A tyrosine on a loop between helices, with a proline two residues along, marked the site on the target, an NAD/GMP synthase domain-containing protein. A helical minibinder of 66 residues was modelled against this loop and the helices beside it. Every structure and every verdict on binding here came from computation, not experiment.

Target: MSDTFKKYDGVVDRLSKKIGYSQSRVPGFIIGLSGTDSIVAFDALYSAMQNHWREERMLGIHYVDRVDKSNGSFDTIAIPWMREKYPKATFLVAEPLGGNHDQQRWADLHSRALHTFHADGGRSPLPPEETYWIAGAMNATEAALGKYTILANAVSIQPIRSLWKAEVLEISEKLGVPAKIIANSRIPDCLCGRDDLAAENIELIDDILRARYDPTQHDVVLLKKLLEYVRINQEDNGFRTRIPYRV

Starting binder: MDFFFFFKNMSPQDQLRGYRQALLQLKPMAEKAKDPQERRRLRIQIVRVGLKILDVREDDLRRRLH

The two are predicted to dock like this:
Amino acid sequence: MSDTFKKYDGVVDRLSKKIGYSQSRVPGFIIGLSGTDSIVAFDALYSAMQNHWREERMLGIHYVDRVDKSNGSFDTIAIPWMREKYPKATFLVAEPLGGNHDQQRWADLHSRALHTFHADGGRSPLPPEETYWIAGAMNATEAALGKYTILANAVSIQPIRSLWKAEVLEISEKLGVPAKIIANSRIPDCLCGRDDLAAENIELIDDILRARYDPTQHDVVLLKKLLEYVRINQEDNGFRTRIPYRV
Amino acid sequence: MDFFFFFKNMSPQDQLRGYRQALLQLKPMAEKAKDPQERRRLRIQIVRVGLKILDVREDDLRRRLH
Repeated sequence: MSDTFKKYDGVVDRLSKKIGYSQSRVPGFIIGLSGTDSIVAFDALYSAMQNHWREERMLGIHYVDRVDKSNGSFDTIAIPWMREKYPKATFLVAEPLGGNHDQQRWADLHSRALHTFHADGGRSPLPPEETYWIAGAMNATEAALGKYTILANAVSIQPIRSLWKAEVLEISEKLGVPAKIIANSRIPDCLCGRDDLAAENIELIDDILRARYDPTQHDVVLLKKLLEYVRINQEDNGFRTRIPYRV
Repeated sequence: MDFFFFFKNMSPQDQLRGYRQALLQLKPMAEKAKDPQERRRLRIQIVRVGLKILDVREDDLRRRLH
């Protein structure tokens, strides 16, 4: 068994223990499904919930985004695959939301977690007495680069926060995530266009972030560009590791 | 601060050796750091030392092409 899968087992075990703090208070979990990271986060939580016979309390929601082409196959490929793999969980495909897609998606997740207004007219499949925690899908790479919005941290739990992006991709392949969905996750998420080279070299980016690279072993031009990419992101986004500020 | 300035007056080979020794010291410090902000600071310094090593490597490549 690879070190990545041993690490993943450890992640599931720690989630299981955290969830099992009180059997009478084990919550349901709601998670937005948009790509490979969110699928792996879902798998970790579903597996942890199975240890408590509570996996039916899992709710996954995909929000259709007509602008972001990377999600074009998620509702037709990933959701059916997930329904088959996680038969006790509930999966919804929500219609496109008005306004800013990311903001509206998070607003709807929080609304459903509180059993308040739903964009689909109250079609939440979970009983109103269920307590929902919101799960995020942030990985260690995003956290280290500071490449996340404040909204992405407005969650109850980050199941895969200790997993680097290369590890998430490796796990997703082992889980049998459809190849097209995994391929979409390797396309840059950022609108700025600077992420292309980093996405193509995600294993080396992770090694740089973990201080596990050898600066004498790689192509000088490539490694310099990747080190500058990491440096710039660490400098520009470092404030995100310190907020909210204490005064 | 004087770390990078001190190495500037050495030969390229001595600079590279100094920077590699700095990595050998910094990497274990980052691994052992318990404070997340100190660990982050050390990892940023490791990236900066790496960039200095690449400056030396680039100069060496230019000499060989000449």

The binder's third helix lay along target residues V220 to Q234, while its second helix met the loop around Y213 and P215. Each candidate carried one or more swaps in the binder and was compared with the reference, the best design up to that point.

The first candidate carried K8S, at a first-helix lysine with no lasting target contact. Its predicted classification was affinity-neutral. Serine made no lasting contact either, and the reference stayed unchanged.

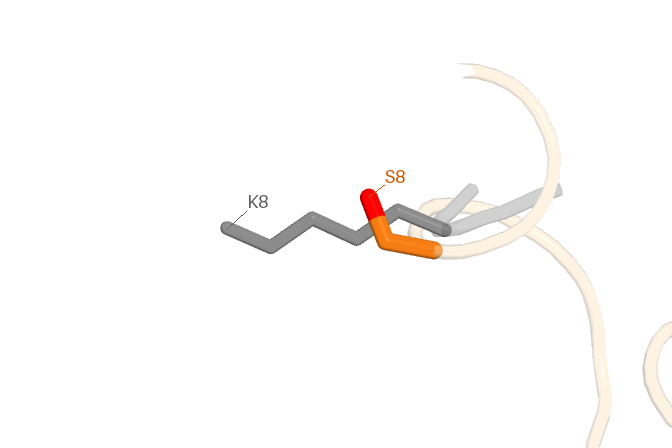
K8S, with no target residue near enough to draw; close-ups show old side chains in gray, new ones in orange and target residues in blue. Throughout, dashed lines are the polar contacts of just the one model drawn; the discussion ignores those that don't recur across predictions.

R20E and R57Y came together. Binder R20 had rested on target T216, while R57 hydrogen-bonded to the backbone of P215 and H218 and lay against T216 and V220. Predicted affinity following the pair turned out far lower, with no reliable pose. Tyrosine cannot reproduce arginine's multiple hydrogen bonds, a plausible cost, although the charge reversal at position 20 may also have mattered.

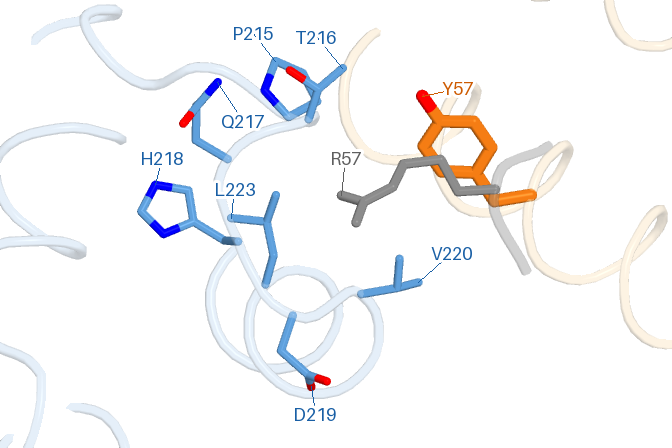
R57Y beside target residues P215 to V220 and L223.

Next were Q37Y and L51M, in the third helix. Q37 had hydrogen-bonded to target T241, and L51 had nestled against L227, E228 and R231. Should both be made, the prediction ran, recognition of the target would deteriorate sharply. No dependable pose emerged, so a lost polar contact could not be distinguished from a poorer hydrophobic fit.

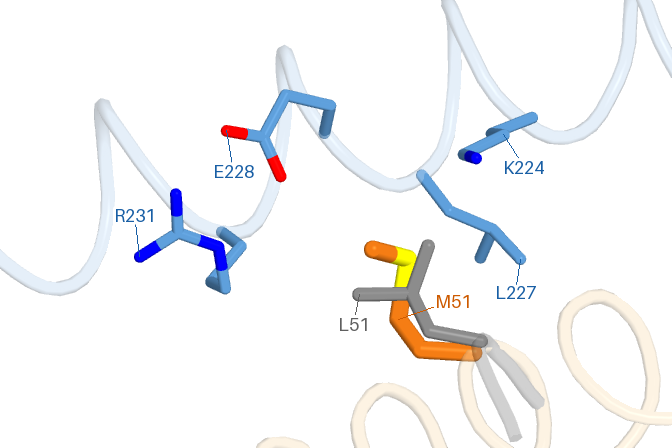
L51M among target K224, L227, E228 and R231.

R20Q changed only the second-helix arginine that leaned on target T216. Predicted binding went up against the reference. Glutamine merely grazed T216, and binder E58 stopped packing against K224, so the contacts did not explain the gain. This candidate became the reference.

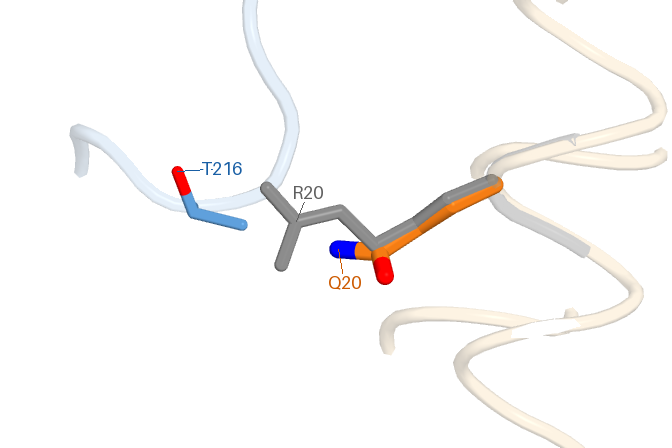
R20Q next to target T216.

K27P replaced a second-helix lysine that touched target A211 and hydrogen-bonded to the backbone of Y213. It was expected to lower affinity greatly. Proline kept the A211 contact but lost the hydrogen bond, and binder Q37, R40 and L51 also lost contacts. Proline has no donor to offer and tends to distort helices, either of which could have contributed.

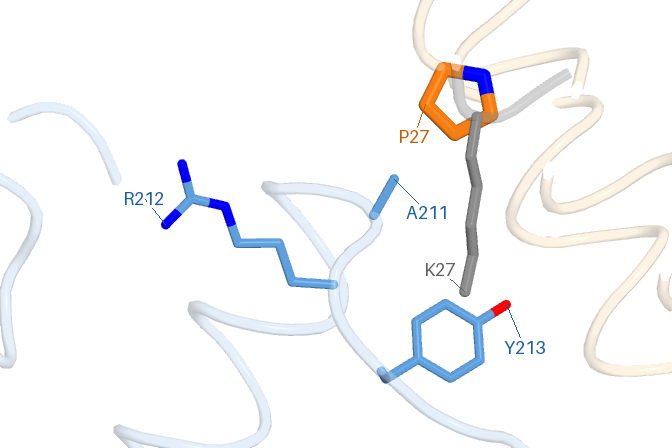
K27P beside target A211, R212 and Y213.

K27W, R40K and V47F altered that same lysine, an arginine that met target T241 and the Q234 backbone, and a valine seated on L227 and R231. Compared with the reference, they produced far looser predicted binding and no credible pose. The aromatic rings may have crowded the interface, but no swap was isolated.

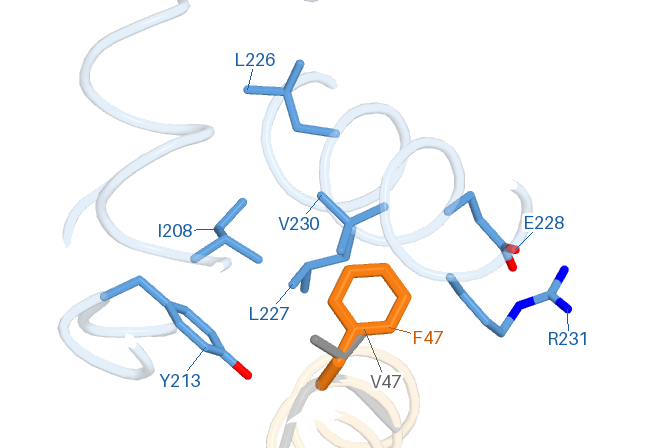
V47F laid onto the earlier design's pose, near target Y213, L227, V230 and R231.

Another candidate combined L23M, I46V and E58Q. L23 had touched target P215, I46 had packed against A211 and Y213 with a backbone hydrogen bond to the latter, and E58 had touched V220 and formed a salt bridge with K224. The predicted classification was affinity-enhancing. M23 reached both Y213 and P215, V46 kept the isoleucine's contacts, Q58 hydrogen-bonded to K224, and binder R43 gained contact with R210. A better fit around the loop was possible, though credit belonged to the set. All three swaps joined the reference.

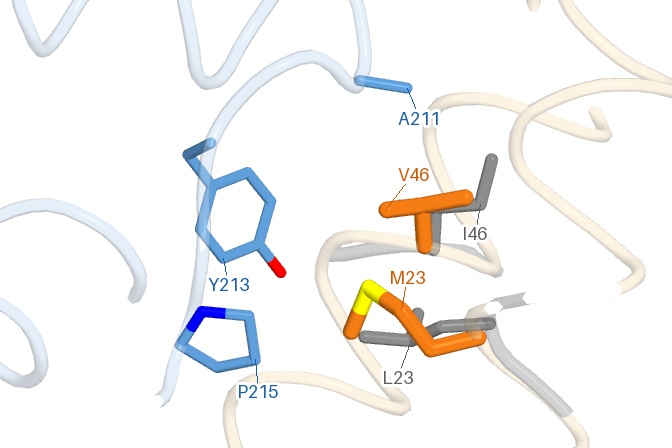
I46V and L23M around target A211, Y213 and P215.

R43D and I44D changed third-helix neighbours that lay against target R210 and Q234, respectively. Computed affinity afterwards turned out far lower, and the binder had no convincing placement. Short, charged aspartates probably replaced the packing of those side chains poorly, despite the target arginines nearby.

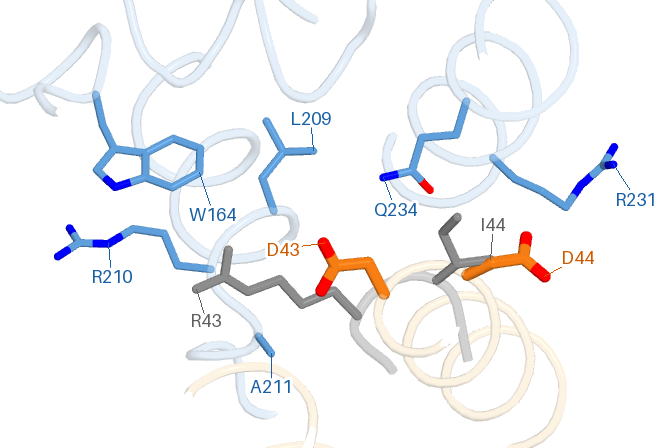
R43D and I44D near target L209, R210, R231 and Q234.

R43S changed the arginine against target R210 on its own. With this swap, recognition was predicted to deteriorate. Serine only brushed I208, L209 and Q234, and binder L51 lost R231, although Q37, R40 and R57 gained contacts. Position 43 seemed to need the reach to meet R210.

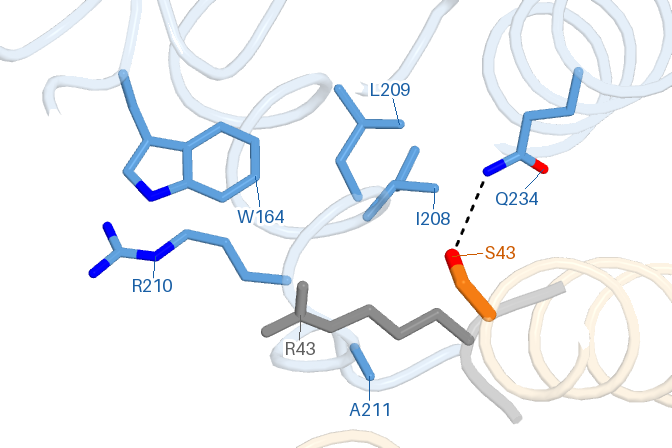
R43S near target I208, L209, R210 and Q234.

L54R replaced a third-helix leucine set against target L223, K224 and L227. Predicted binding went far down against the reference, leaving no trustworthy pose. A long, positive side chain was probably ill suited to a hydrophobic patch bordered by lysine.

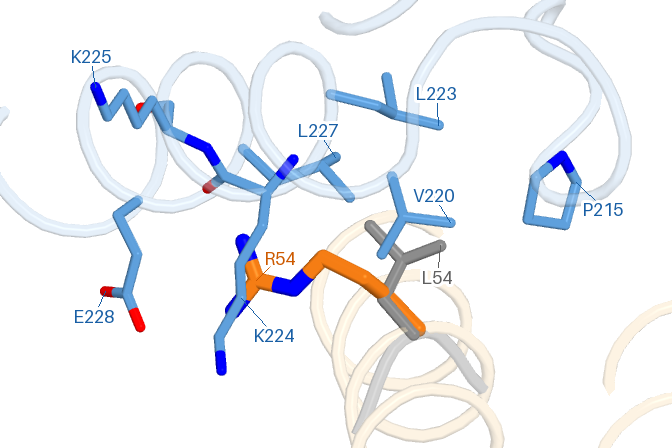
L54R laid onto the earlier design's pose, near target V220, L223, K224 and L227.

L51A and L61F were paired. L51 had covered target L227, E228 and R231, whereas L61 scarcely reached V220. The pair was expected to lower affinity. Alanine retained only a faint touch on L227, phenylalanine found no stable partner, and binder R57 lost T216. Reduced packing at position 51 was the likelier cause, though it was not tested alone.

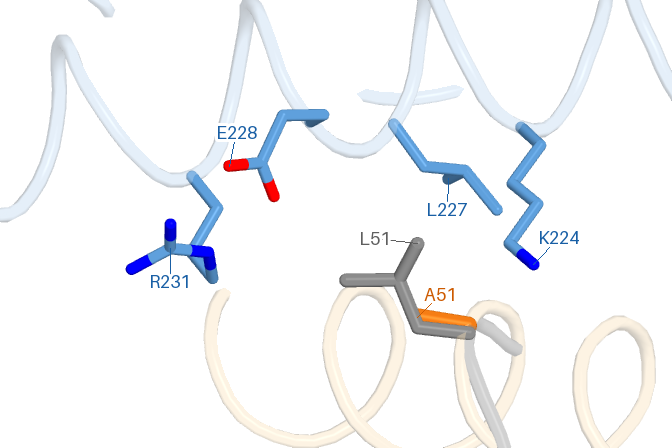
L51A facing target K224, L227, E228 and R231.

V46L changed the valine that met target A211 and Y213. Compared with the reference, it produced looser predicted binding. Leucine kept A211 but lost both the packing and the backbone hydrogen bond with Y213; the binder's E31 salt bridge to R212 and R43 contact with R210 also disappeared. Since isoleucine and valine both engaged Y213, branching close to the backbone appeared to suit this spot.

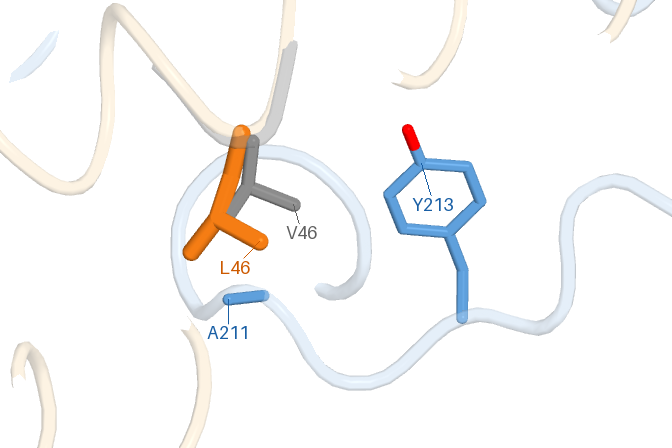
V46L beside target A211 and Y213.

M23Q, Q37H and R43Q replaced the methionine on target Y213 and P215, a glutamine just within reach of T241, and the arginine on R210. The predicted classification was strongly affinity-reducing, and no pose could be trusted. A polar amide may have suited the two rings less well than methionine, but the causes could not be separated.

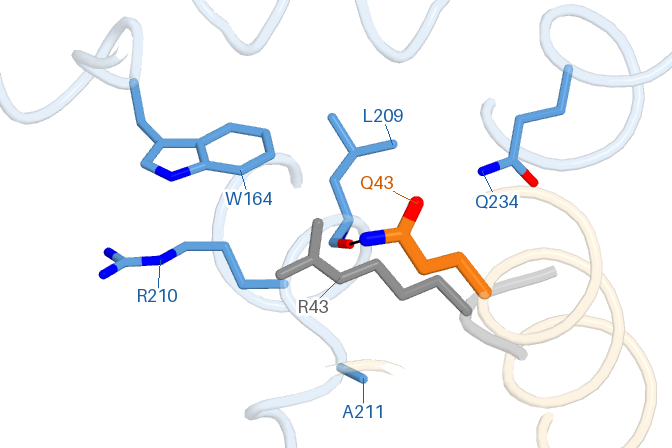
R43Q near target W164, L209, R210, A211 and Q234.

V47A, I53A and L54F came as a set. V47 had sat on target L227 and R231, I53 on P215, and L54 on L223, K224 and L227. Modelled affinity turned out far lower, without a reliable pose. Trimming two hydrophobic side chains while enlarging a third may have spoiled the fit between the helices.

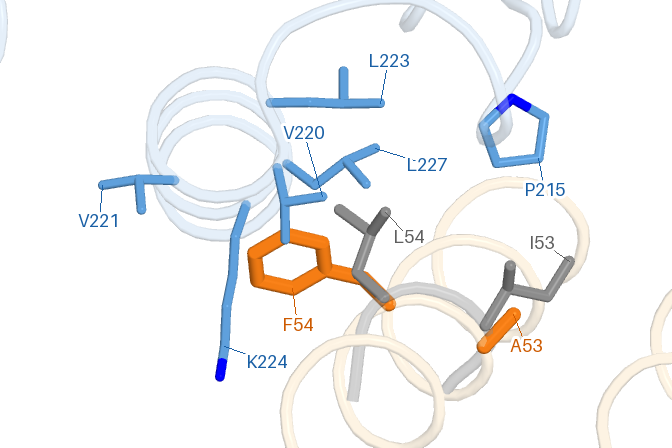
L54F and I53A laid onto the earlier design's pose, near target P215, L223, K224 and L227.

M1S and L54V changed the first residue, which had no lasting target contact, and the leucine on target L223, K224 and L227. With both made, recognition was predicted to improve. S1 stayed clear of the target, while V54 traded L227 for V220. Binder R57 gained V220 packing and hydrogen bonds to the backbone of Q217 and H218. The smaller valine may have let the helix settle closer, but it was not isolated, and R57 had also gained contacts in weaker candidates. Both swaps entered the reference.

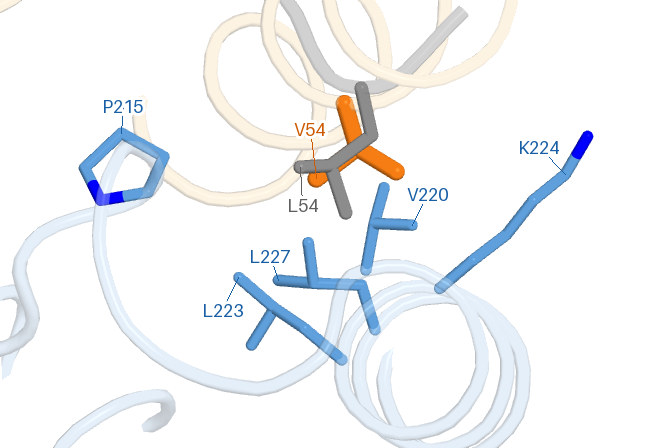
L54V among target P215, V220, L223, K224 and L227.

R40W, R43W and D55Y replaced three charged residues. R40 had met target T241 and the A144 backbone, R43 had touched R210, and D55 had formed a salt bridge with K224. Predicted binding went far down against the reference, with no dependable pose. Added bulk and lost polar pairings were both plausible reasons.

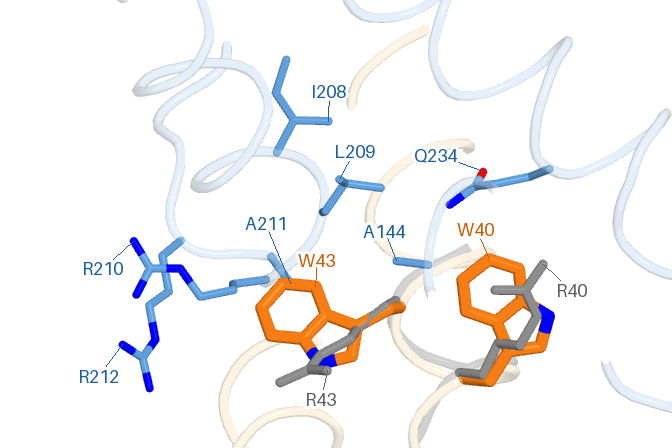
R40W and R43W laid onto the earlier design's pose, near target A144, R210 and Q234.

The best design overall carried M1S, R20Q, L23M, I46V, L54V and E58Q. Its modelled interface was confident, and its predicted binding was far better than the starting binder's.

Final binder: SDFFFFFKNMSPQDQLRGYQQAMLQLKPMAEKAKDPQERRRLRIQVVRVGLKIVDVRQDDLRRRLH

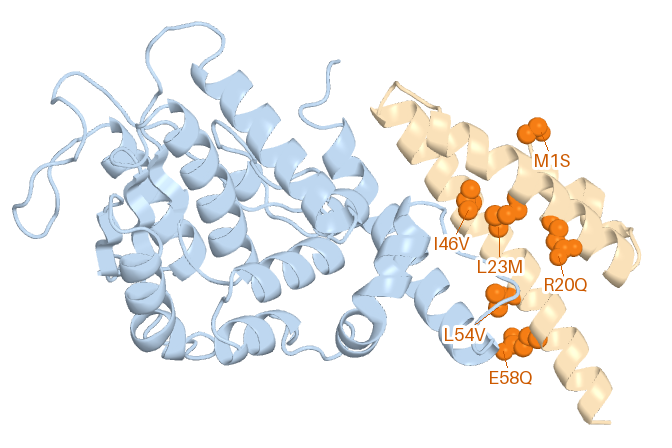
The final complex, with the target pale blue, the binder pale orange and side chains differing from the start as orange spheres.

At the target's loop, the predictions favored a compact, branched residue at binder position 46 against A211 and Y213, with hydrophobic M23 and I53 on P215. Long donors, K27 and R57, bonded to the loop's backbone, while R43 reached R210 and E31 paired with R212. Along the target's helix, they favored modest aliphatic side chains at binder positions 44, 47, 51 and 54, with D55 and Q58 meeting K224, and R40 reaching A144 and T241 beyond. Glutamine was preferred to arginine at position 20.

The clearest things to avoid, each predicted from a single swap, were proline at 27, serine at 43, leucine at 46 and arginine at 54. Every candidate that introduced an aromatic side chain also fared worse, but always with other swaps present, so that warning was less certain.